# Replacing interface residues in a nanobody against a YbjN domain protein

The target is a YbjN domain-containing protein from Pseudomonadota.

Target sequence: MKQHKDAINLWLARLSESARLDDRLNCYLQSRSGQQVMLTLSSDHRYLLFYCPLLSLEGKHSSLLMEEALTLNLYQSIAIKGTLGFDEQNRMLAYTFVSDFGDDSVPSSDYELWDRQLTDVMDNADMLAARFQRLLEMADAAPDKTTQRTPPQLPLLGLNFREP

Starting nanobody, numbered sequentially along the chain: QVQLQESGGGLVQAGSSLRLACAATGSGFRIYNAGWYRQAPGKQRGMVAIITIGGITNYADSVKGRFTISRDNAKNTVYLQMNSLKPEDTATYYCHATVISGGDRYSAILDYWGQGTQVTVSS

In silico complex, binder last:
Amino acid sequence: MKQHKDAINLWLARLSESARLDDRLNCYLQSRSGQQVMLTLSSDHRYLLFYCPLLSLEGKHSSLLMEEALTLNLYQSIAIKGTLGFDEQNRMLAYTFVSDFGDDSVPSSDYELWDRQLTDVMDNADMLAARFQRLLEMADAAPDKTTQRTPPQLPLLGLNFREP
Amino acid sequence: QVQLQESGGGLVQAGSSLRLACAATGSGFRIYNAGWYRQAPGKQRGMVAIITIGGITNYADSVKGRFTISRDNAKNTVYLQMNSLKPEDTATYYCHATVISGGDRYSAILDYWGQGTQVTVSS
């Protein structure tokens, strides 16, 4: 019986000679654009998790950035394919994706699939990081000194959570 | 395949100076961030000094003003200059480095520890 850990380590070695899962089942990669990703194999070896840092939330406008992230999760989920989240420990906006290997009938060394997933994750992380950086820059460039805002009440009428 | 080798430890009198070096050997890599940590008997390993690839440094409060971390990227070596040594500085000093090991489209980011070098400061 093949173990997904061994197959992932062989796949990682094809990406970079020294790349491997460490003792905590993590591997850290950087693309040519400088975008980083942490790959984590779950302890049951069933899931490969991708975690990409996007932007520090130590600065101004953290509420604006978090609202945009939640909006993208809700209304653009197909386009982003992963999940935006707040990493409290590192004060970081992050993008995550989960690959599910399924049962033993799935090939344990599907390098083409893993290459596509990594490429898509890194491209999406780059696009999202750029989007949030532009949002931050627009907020800095347009100080509003003429308007105090009353928070609107949330209109729950437009949100329908059906079945499954 | 990166290995870290510490050197420069030893026994010195209080008030003396020592310079630790951490040499990284191997091929196809660059030191990204590095640091020195220390562990005295009966204590947990603690941060002493760190230096980023951009040269930004951070020090434990107990060593500020006495210790200086530096790096020589051409030699893949990180240094800790320790001045005005006190008996409280007695510990095993460990080098830690995060390296970037290249590939075609992706580089691996890996961390390594050295085996440690003993510093003993007598009064």
């Amino acid at each position: 019986m093949k173990q997904h850990k061994d197959a992932i380590n062989l796949w990682l070695a094809r990406l970079s000679e020294s790349a491997r899962l460490d003792d905590r089942l993590n591997c850290y990669l950087q693309s040519r654009s400088g975008q980083q990703v942490m790959l984590t194999l779950s302890s049951d070896h069933r899931y490969l998790l991708f975690y990409c840092p996007l932007l520090s939330l130590e600065g101004k406008h953290s509420s604006l950035l978090m609202e945009e992230a939640l909006t993208l999760n809700l209304y653009q989920s197909i386009a982003i394919k992963g999940t935006l989240g707040f990493d409290e420990q590192n004060r970081m906006l992050a993008y995550t994706f989960v690959s599910d290997f399924g049962d033993d009938s799935v090939p344990s060394s599907d390098y083409e699939l893993w290459d596509r997933q990594l490429t898509d994750v890194m491209d999406n992380a780059d696009m999202l990081a750029a989007r949030f950086q532009r949002l931050l820059e627009m907020a800095d460039a347009a100080p509003d000194k003429t308007t105090q805002r009353t928070p609107p009440q949330l209109p729950l009428l437009g949100l329908n959570f059906r079945e499954p | 395949q990166v290995q870290l080798q510490e050197s420069g430890g030893g026994l010195v009198q209080a008030g003396s100076s020592l310079r630790l070096a951490c040499a990284a050997t191997g091929s196809g890599f660059r030191i990204y961030n590095a640091g020195w940590y220390r562990q005295a008997p009966g204590k947990q390993r603690g941060m002493v000094a760190i230096i980023t690839i951009g040269g930004i440094t951070n020090y434990a409060d107990s060593v500020k003003g006495r210790f200086t971390i530096s790096r020589d990227n051409a030699k893949n070596t990180v240094y800790l200059q320790m001045n005005s040594l006190k008996p409280e500085d007695t510990a095993t000093y460990y080098c830690h480095a995060t390296v970037i090991s290249g590939g075609d489209r992706y580089s691996a980011i890996l961390d390594y520890w050295g085996q440690g070098t003993q510093v003993t400061v007598s009064s």

All structures and binding effects here are computed, and none has been measured.

## Mutant 1

Predicted engagement of the target by the S101->L/R105->E mutant wanes sharply. In the starting binder's CDR3, S101 hydrogen-bonds to target loop residues S16 and S18, and R105 to the target's helical T119. Leucine has no hydroxyl and glutamate reverses arginine's charge, so either could hurt. The mutant cannot be placed reliably on the target, and the starting sequence remains the working design.

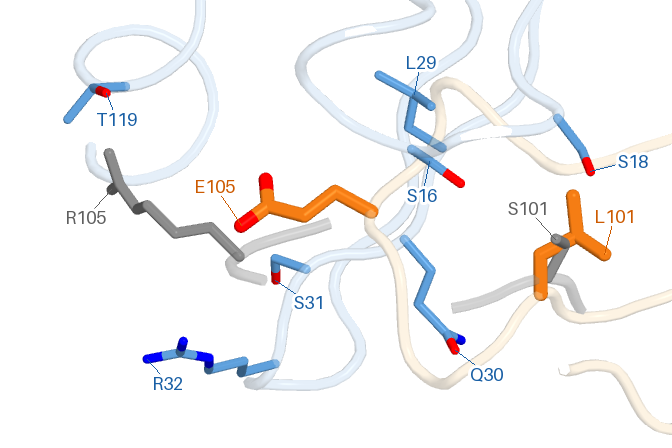
R105->E and S101->L overlaid on the earlier pose near target S16, S18 and T119, with old side chains gray, new ones orange and target residues blue. The close-ups each come from a single predicted structure, whose polar contacts are dashed; only those that persist from model to model count as bonds in the text.

## Mutant 2

Introducing Y32->G/S107->T greatly decreases the binder's predicted affinity. Y32, in CDR1, only grazes target Q36, while CDR3's S107 pairs backbone to backbone with Q30 on a target strand. Threonine's branch might crowd that pairing, or glycine might loosen CDR1, but the new pose is too uncertain to tell.

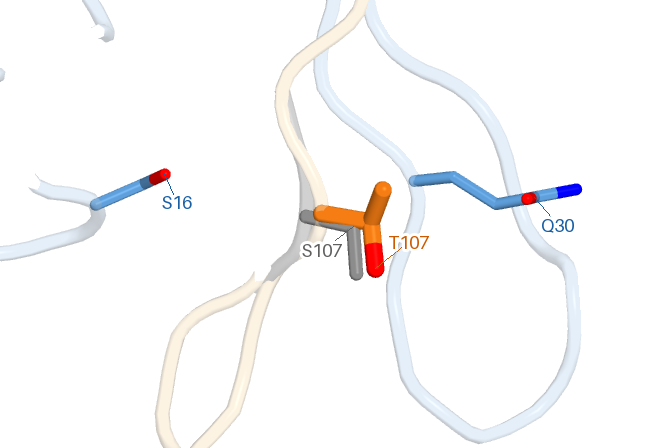
S107->T beside target S16 and Q30.

## Mutant 3

Judged against the working design, the I100->Y/D104->K mutant's modelled hold is looser. Binder I100 lightly brushes target Q30, and D104's backbone hydrogen-bonds to target R32. No dependable pose emerges, though lysine would plausibly be repelled by that arginine, and tyrosine may be too bulky.

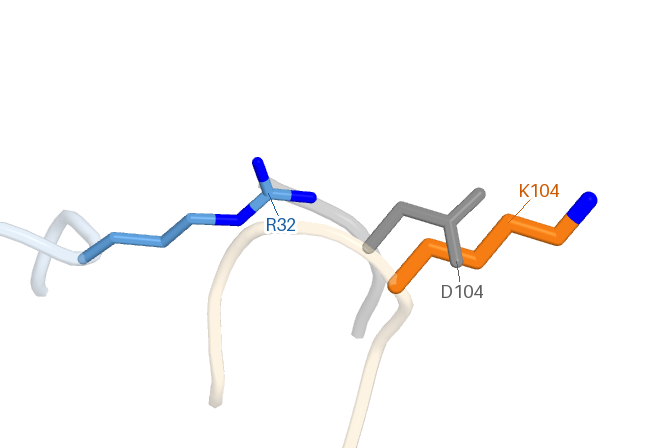
D104->K overlaid on the earlier pose near target R32.

## Mutant 4

With Y32->Q/R105->S/S107->F/I109->W, the binder is expected to bind far less strongly. Its I109 normally pairs with the backbone of target Y28 and rests against Y28, L29, Q30 and Q36. Large rings at 107 and 109 could obstruct this strand pairing, and serine at 105 probably falls short of target T119. With no settled pose, these effects cannot be separated from the CDR1 replacement.

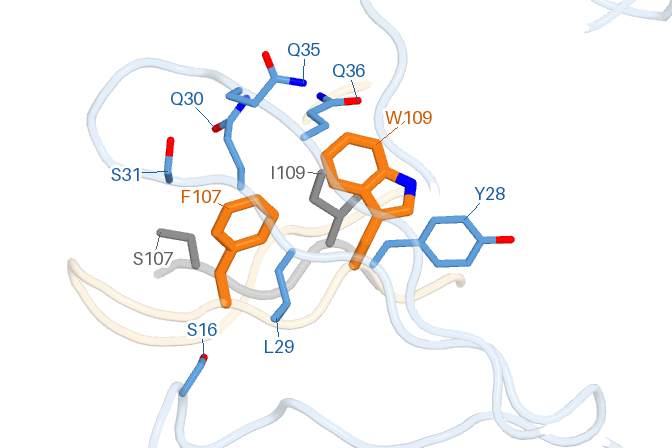
I109->W and S107->F overlaid on the earlier pose along target Y28, L29, Q30 and Q36.

## Mutant 5

Computed engagement falls steeply for G102->D/D104->G/S107->G/L110->A. Binder positions 102, 104 and 107 bond through their backbones to target S16, R32 and Q30, respectively, and L110 lies against target S18. Backbone bonds can survive a replacement, but moving glycines around changes a loop's preferred shape, and alanine offers less surface than leucine. The pose is unresolved, leaving the cause open.

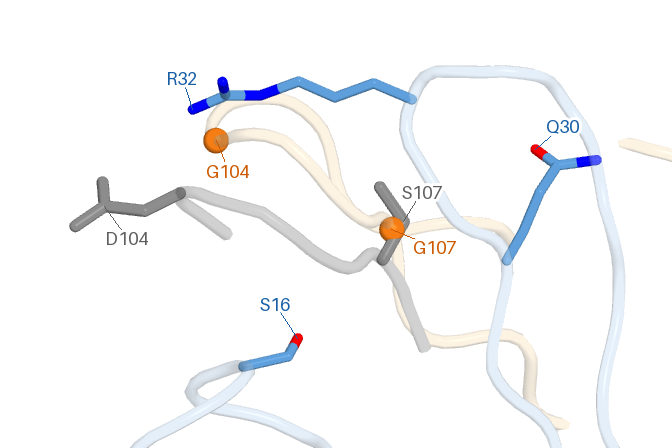
S107->G and D104->G overlaid on the earlier pose near target S16, Q30 and R32.

## Mutant 6

Introducing G103->E/A108->N/L110->W/Y112->N causes a large drop in predicted affinity. Binder G103 skims target L15 and S16, A108 sits against A19, and L110 against S18, while Y112 makes no lasting contact. Every replacement at a contacting position adds bulk, so crowding is a reasonable guess, although there is no trustworthy pose to confirm it.

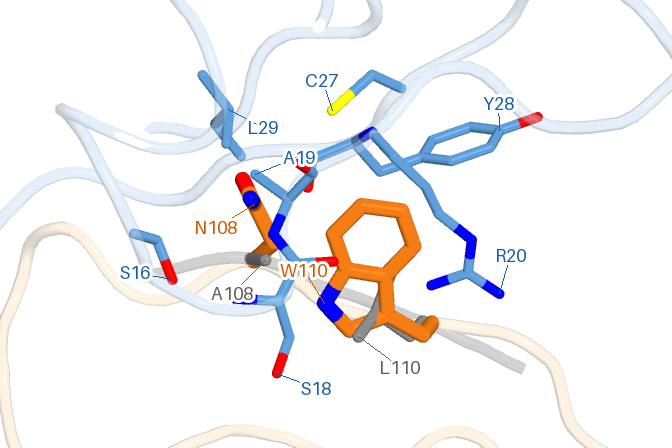
A108->N and L110->W overlaid on the earlier pose near target S18 and A19.

## Mutant 7

Next to the working design, I100->F/S101->F/I109->V/L110->M has a much looser predicted hold. Phenylalanine at binder position 101 removes the hydroxyl beside target S16 and S18, and valine shortens the side chain covering the Y28 strand. The replacements at 100 and 110 also reshape surfaces near target Q30 and S18. No clear binding arrangement is found, so none can be singled out.

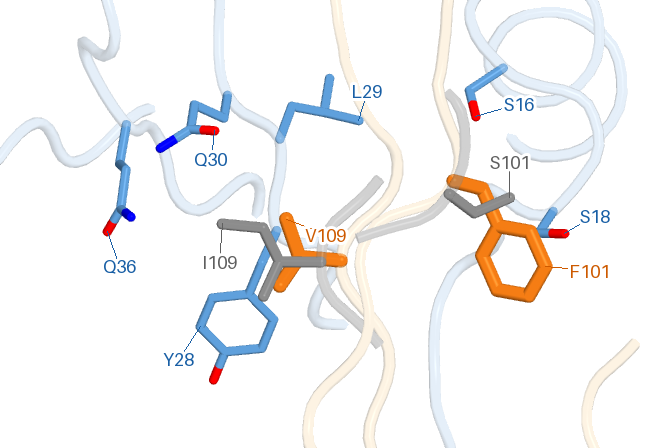
I109->V and S101->F overlaid on the earlier pose near target S16, S18, Y28 and Q30.

## Mutant 8

If the binder carries S101->L/S107->G, it is predicted to bind much less strongly. Its placement is again uncertain. Glycine can still supply the backbone bond to target Q30, whereas leucine cannot mimic serine's hydrogen bonding near target S16 and S18. That makes position 101 a suspect, though both replacements have appeared in earlier losing combinations.

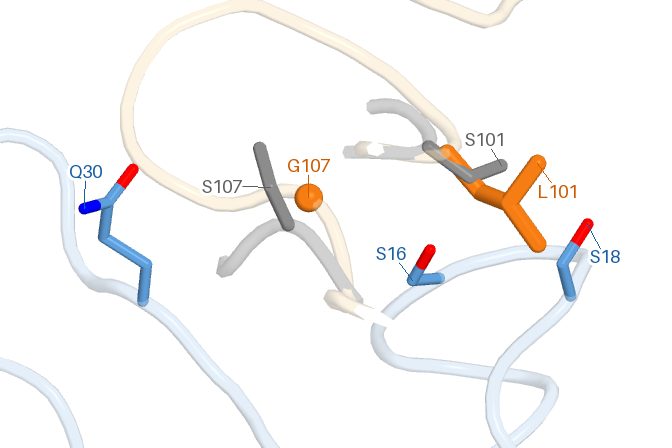
S107->G and S101->L overlaid on the earlier pose near target S16, S18 and Q30.

## Mutant 9

Modelled engagement by the S101->T/S107->P mutant fades drastically, and no convincing pose remains. Threonine keeps a hydroxyl near target S16 and S18 but adds a branch. Proline lacks an amide hydrogen and constrains the backbone, which probably suits the pairing with target Q30 poorly.

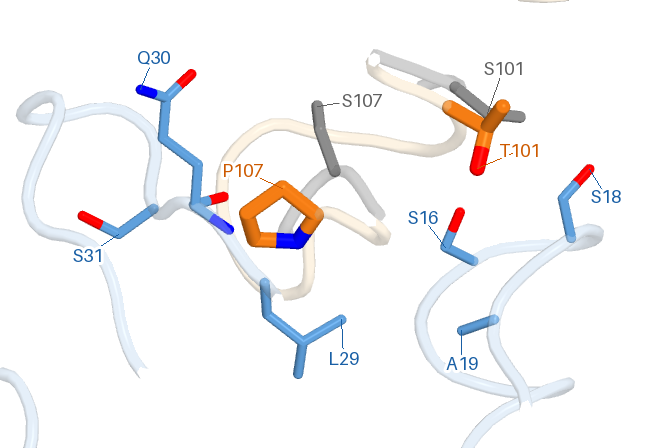
S107->P and S101->T overlaid on the earlier pose near target S16, S18 and Q30.

## Mutant 10

Introducing G103->V/Y106->V/I109->G/Y112->F lowers the expected affinity severely. Binder Y106 normally nestles among target L15, S31 and L118, where helices meet a strand. Valine cannot span that space, and glycine at 109 removes the side chain covering target Y28 and its neighbours. Lost packing is a likely explanation, but the pose is unreliable and the replacements at 103 and 112 may contribute.

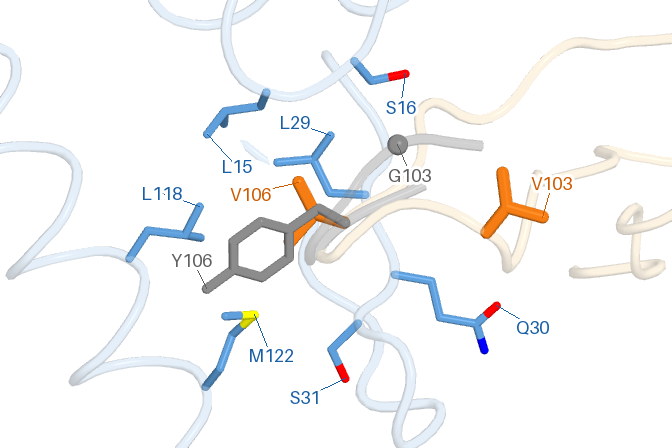
Y106->V and G103->V near target L15, S16, S31 and L118.

## Mutant 11

Judged against the working design, the I100->V/G102->D/S107->G/D111->E mutant's predicted hold is firmer. Binder V100 now rests on target Q30, which isoleucine only brushed. D102 and G107 keep the backbone bonds to target S16 and Q30, and E111 just reaches target F161, where aspartate had no stable contact.

Nearby, binder A108 gains contact with target S18. Binder S101 gives up its bond to S18 and its backbone bond to S16, bonding to S16 through its side chain instead. The loop may be seating more closely, though no single replacement can take the credit.

G102->D and S107->G are evidently tolerated in this setting, which points toward their companions as the trouble in mutants 5 and 8. This becomes the working design.

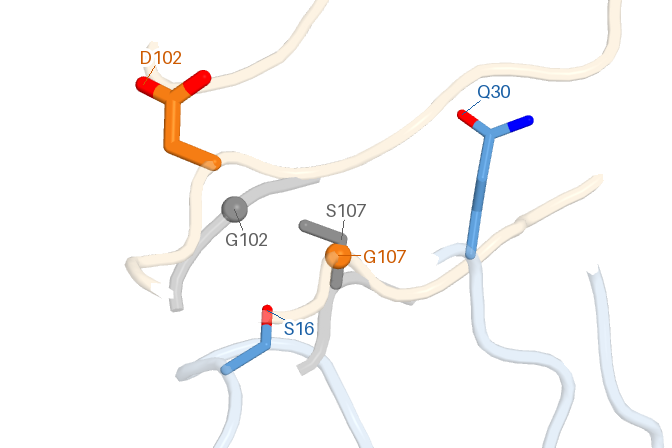
S107->G and G102->D near target S16 and Q30, with the old binder overlaid on the new pose.

## Mutant 12

With Y32->L/T98->I added, the binder is expected to bind more strongly. Binder Y32 only grazed target Q30 and Q36, and T98, at the base of CDR3, had no persistent contact. Now L32 and I98 both lie against P155 in the target's C-terminal loop, and I98 also meets L157.

Binder N33 joins in at P155 and E111 at L157, while D102 loses its backbone bond to target S16. Aliphatic side chains suit proline and leucine, so the gain plausibly comes from this new nonpolar patch. Both replacements are carried into the working design.

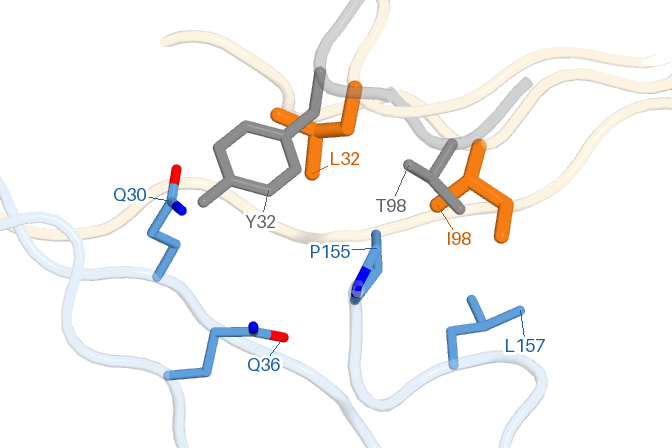
Y32->L and T98->I with target Q30, Q36, P155 and L157.

## Mutant 13

Predicted engagement by V100->Q/Y106->V/I109->N/L110->W drops a long way, with no credible pose. Binder I109 by now contacts target L157 as well as the Y28 strand, and polar asparagine seems a poor substitute. Valine again removes the ring beside target L15 and L118. Positions 100 and 110 have only light contacts, with target Q30 and with S18 and L157 respectively, but their larger replacements could also interfere.

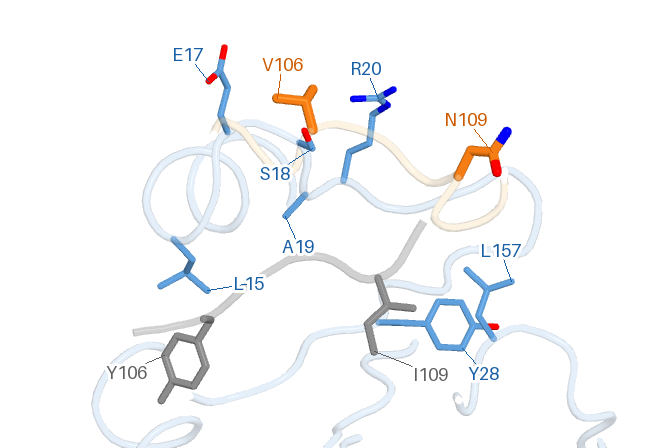
I109->N and Y106->V overlaid on the earlier pose near target L15, Y28 and L157.

## Mutant 14

Introducing L32->S/V100->G/G107->K/L110->I markedly decreases computed affinity. Serine removes the nonpolar surface facing target P155, and lysine puts a long, charged side chain where the binder's backbone pairs with target Q30. Glycine at 100 and a branched residue at 110 might also disturb CDR3. The model gives no firm placement, so these remain inferences.

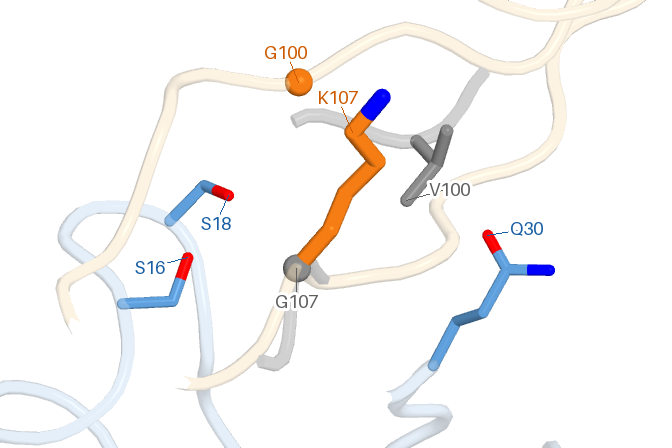
G107->K and V100->G near target S16, S18 and Q30.

## Mutant 15

Compared with the working design, the L32->Q/Y106->F mutant's modelled hold is looser. Binder Q32 trades the contact with target P155 for a hydrogen bond to target Q30, and binder I98 loses target L157. F106 keeps target S31 and L118 but exchanges L15 for M122.

New hydrogen bonds also form from binder R30 to target Q30, and from the binder's D102 backbone to target S16. These apparently fail to compensate for the altered packing, though either replacement could be responsible.

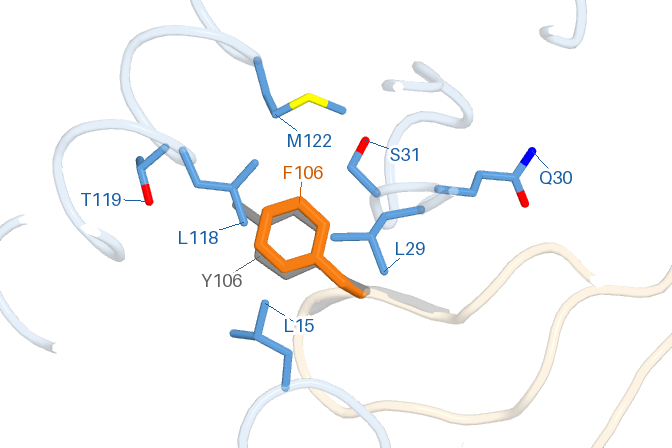
Y106->F among target L15, S31, L118 and M122.

## Mutant 16

If the binder is given I56->V/G107->L, it is predicted to bind far less strongly. Position 56, in CDR2, has no sustained target contact with either residue. L107 keeps the backbone pairing with target Q30 and adds contact with R32, while the backbones of binder D102 and G103 gain bonds to target S16 and R32.

However, binder L32 and I98 both lose target P155, and binder R105 loses a backbone pairing with target R32. The leucine probably shifts the binder away from these contacts, although an indirect effect of V56 is not excluded.

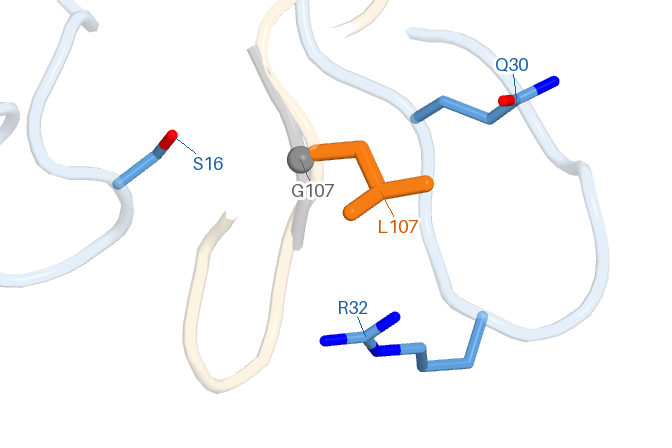
G107->L beside target S16, Q30 and R32.

## What the predictions favor

The best design is mutant 12, which carries Y32->L/T98->I/I100->V/G102->D/S107->G/D111->E. Its predicted binding is far better than that of the starting nanobody, and its modelled interface is moderately confident.

Final sequence: QVQLQESGGGLVQAGSSLRLACAATGSGFRILNAGWYRQAPGKQRGMVAIITIGGITNYADSVKGRFTISRDNAKNTVYLQMNSLKPEDTATYYCHAIVVSDGDRYGAILEYWGQGTQVTVSS

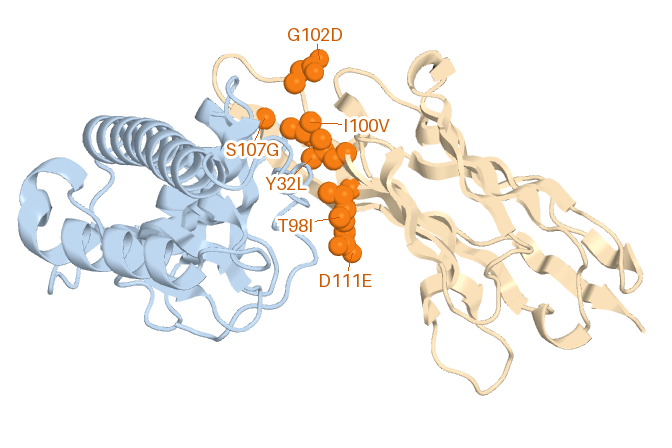
The final complex, with the target pale blue, the binder pale orange and side chains that differ from the start as orange spheres.

The predictions favor a CDR3 that runs along the target's strand, with binder 109, 107 and 105 pairing backbones with target Y28, Q30 and R32. Position 107 appears to need a small residue, glycine or serine, since every mutant with something larger there fares much worse. Isoleucine at 109 covers the strand and reaches target L157, while tyrosine at 106 fills the space among target L15, S31 and L118.

Around this core, the models favor binder S101 for its bond to target S16, D104 for a salt bridge to R32, R105 for its bond to T119, and a small A108 against S18 and A19. Aliphatic residues at binder 32 and 98, supported by N33 and E111, extend the interface onto target P155 and L157.

Most replacements come in groups, so these preferences are provisional. They argue against bulk at binder 101, 107 and 108, a positive charge at 104, shrinking 106 or 109, and giving up the P155 and L157 patch for extra hydrogen bonds.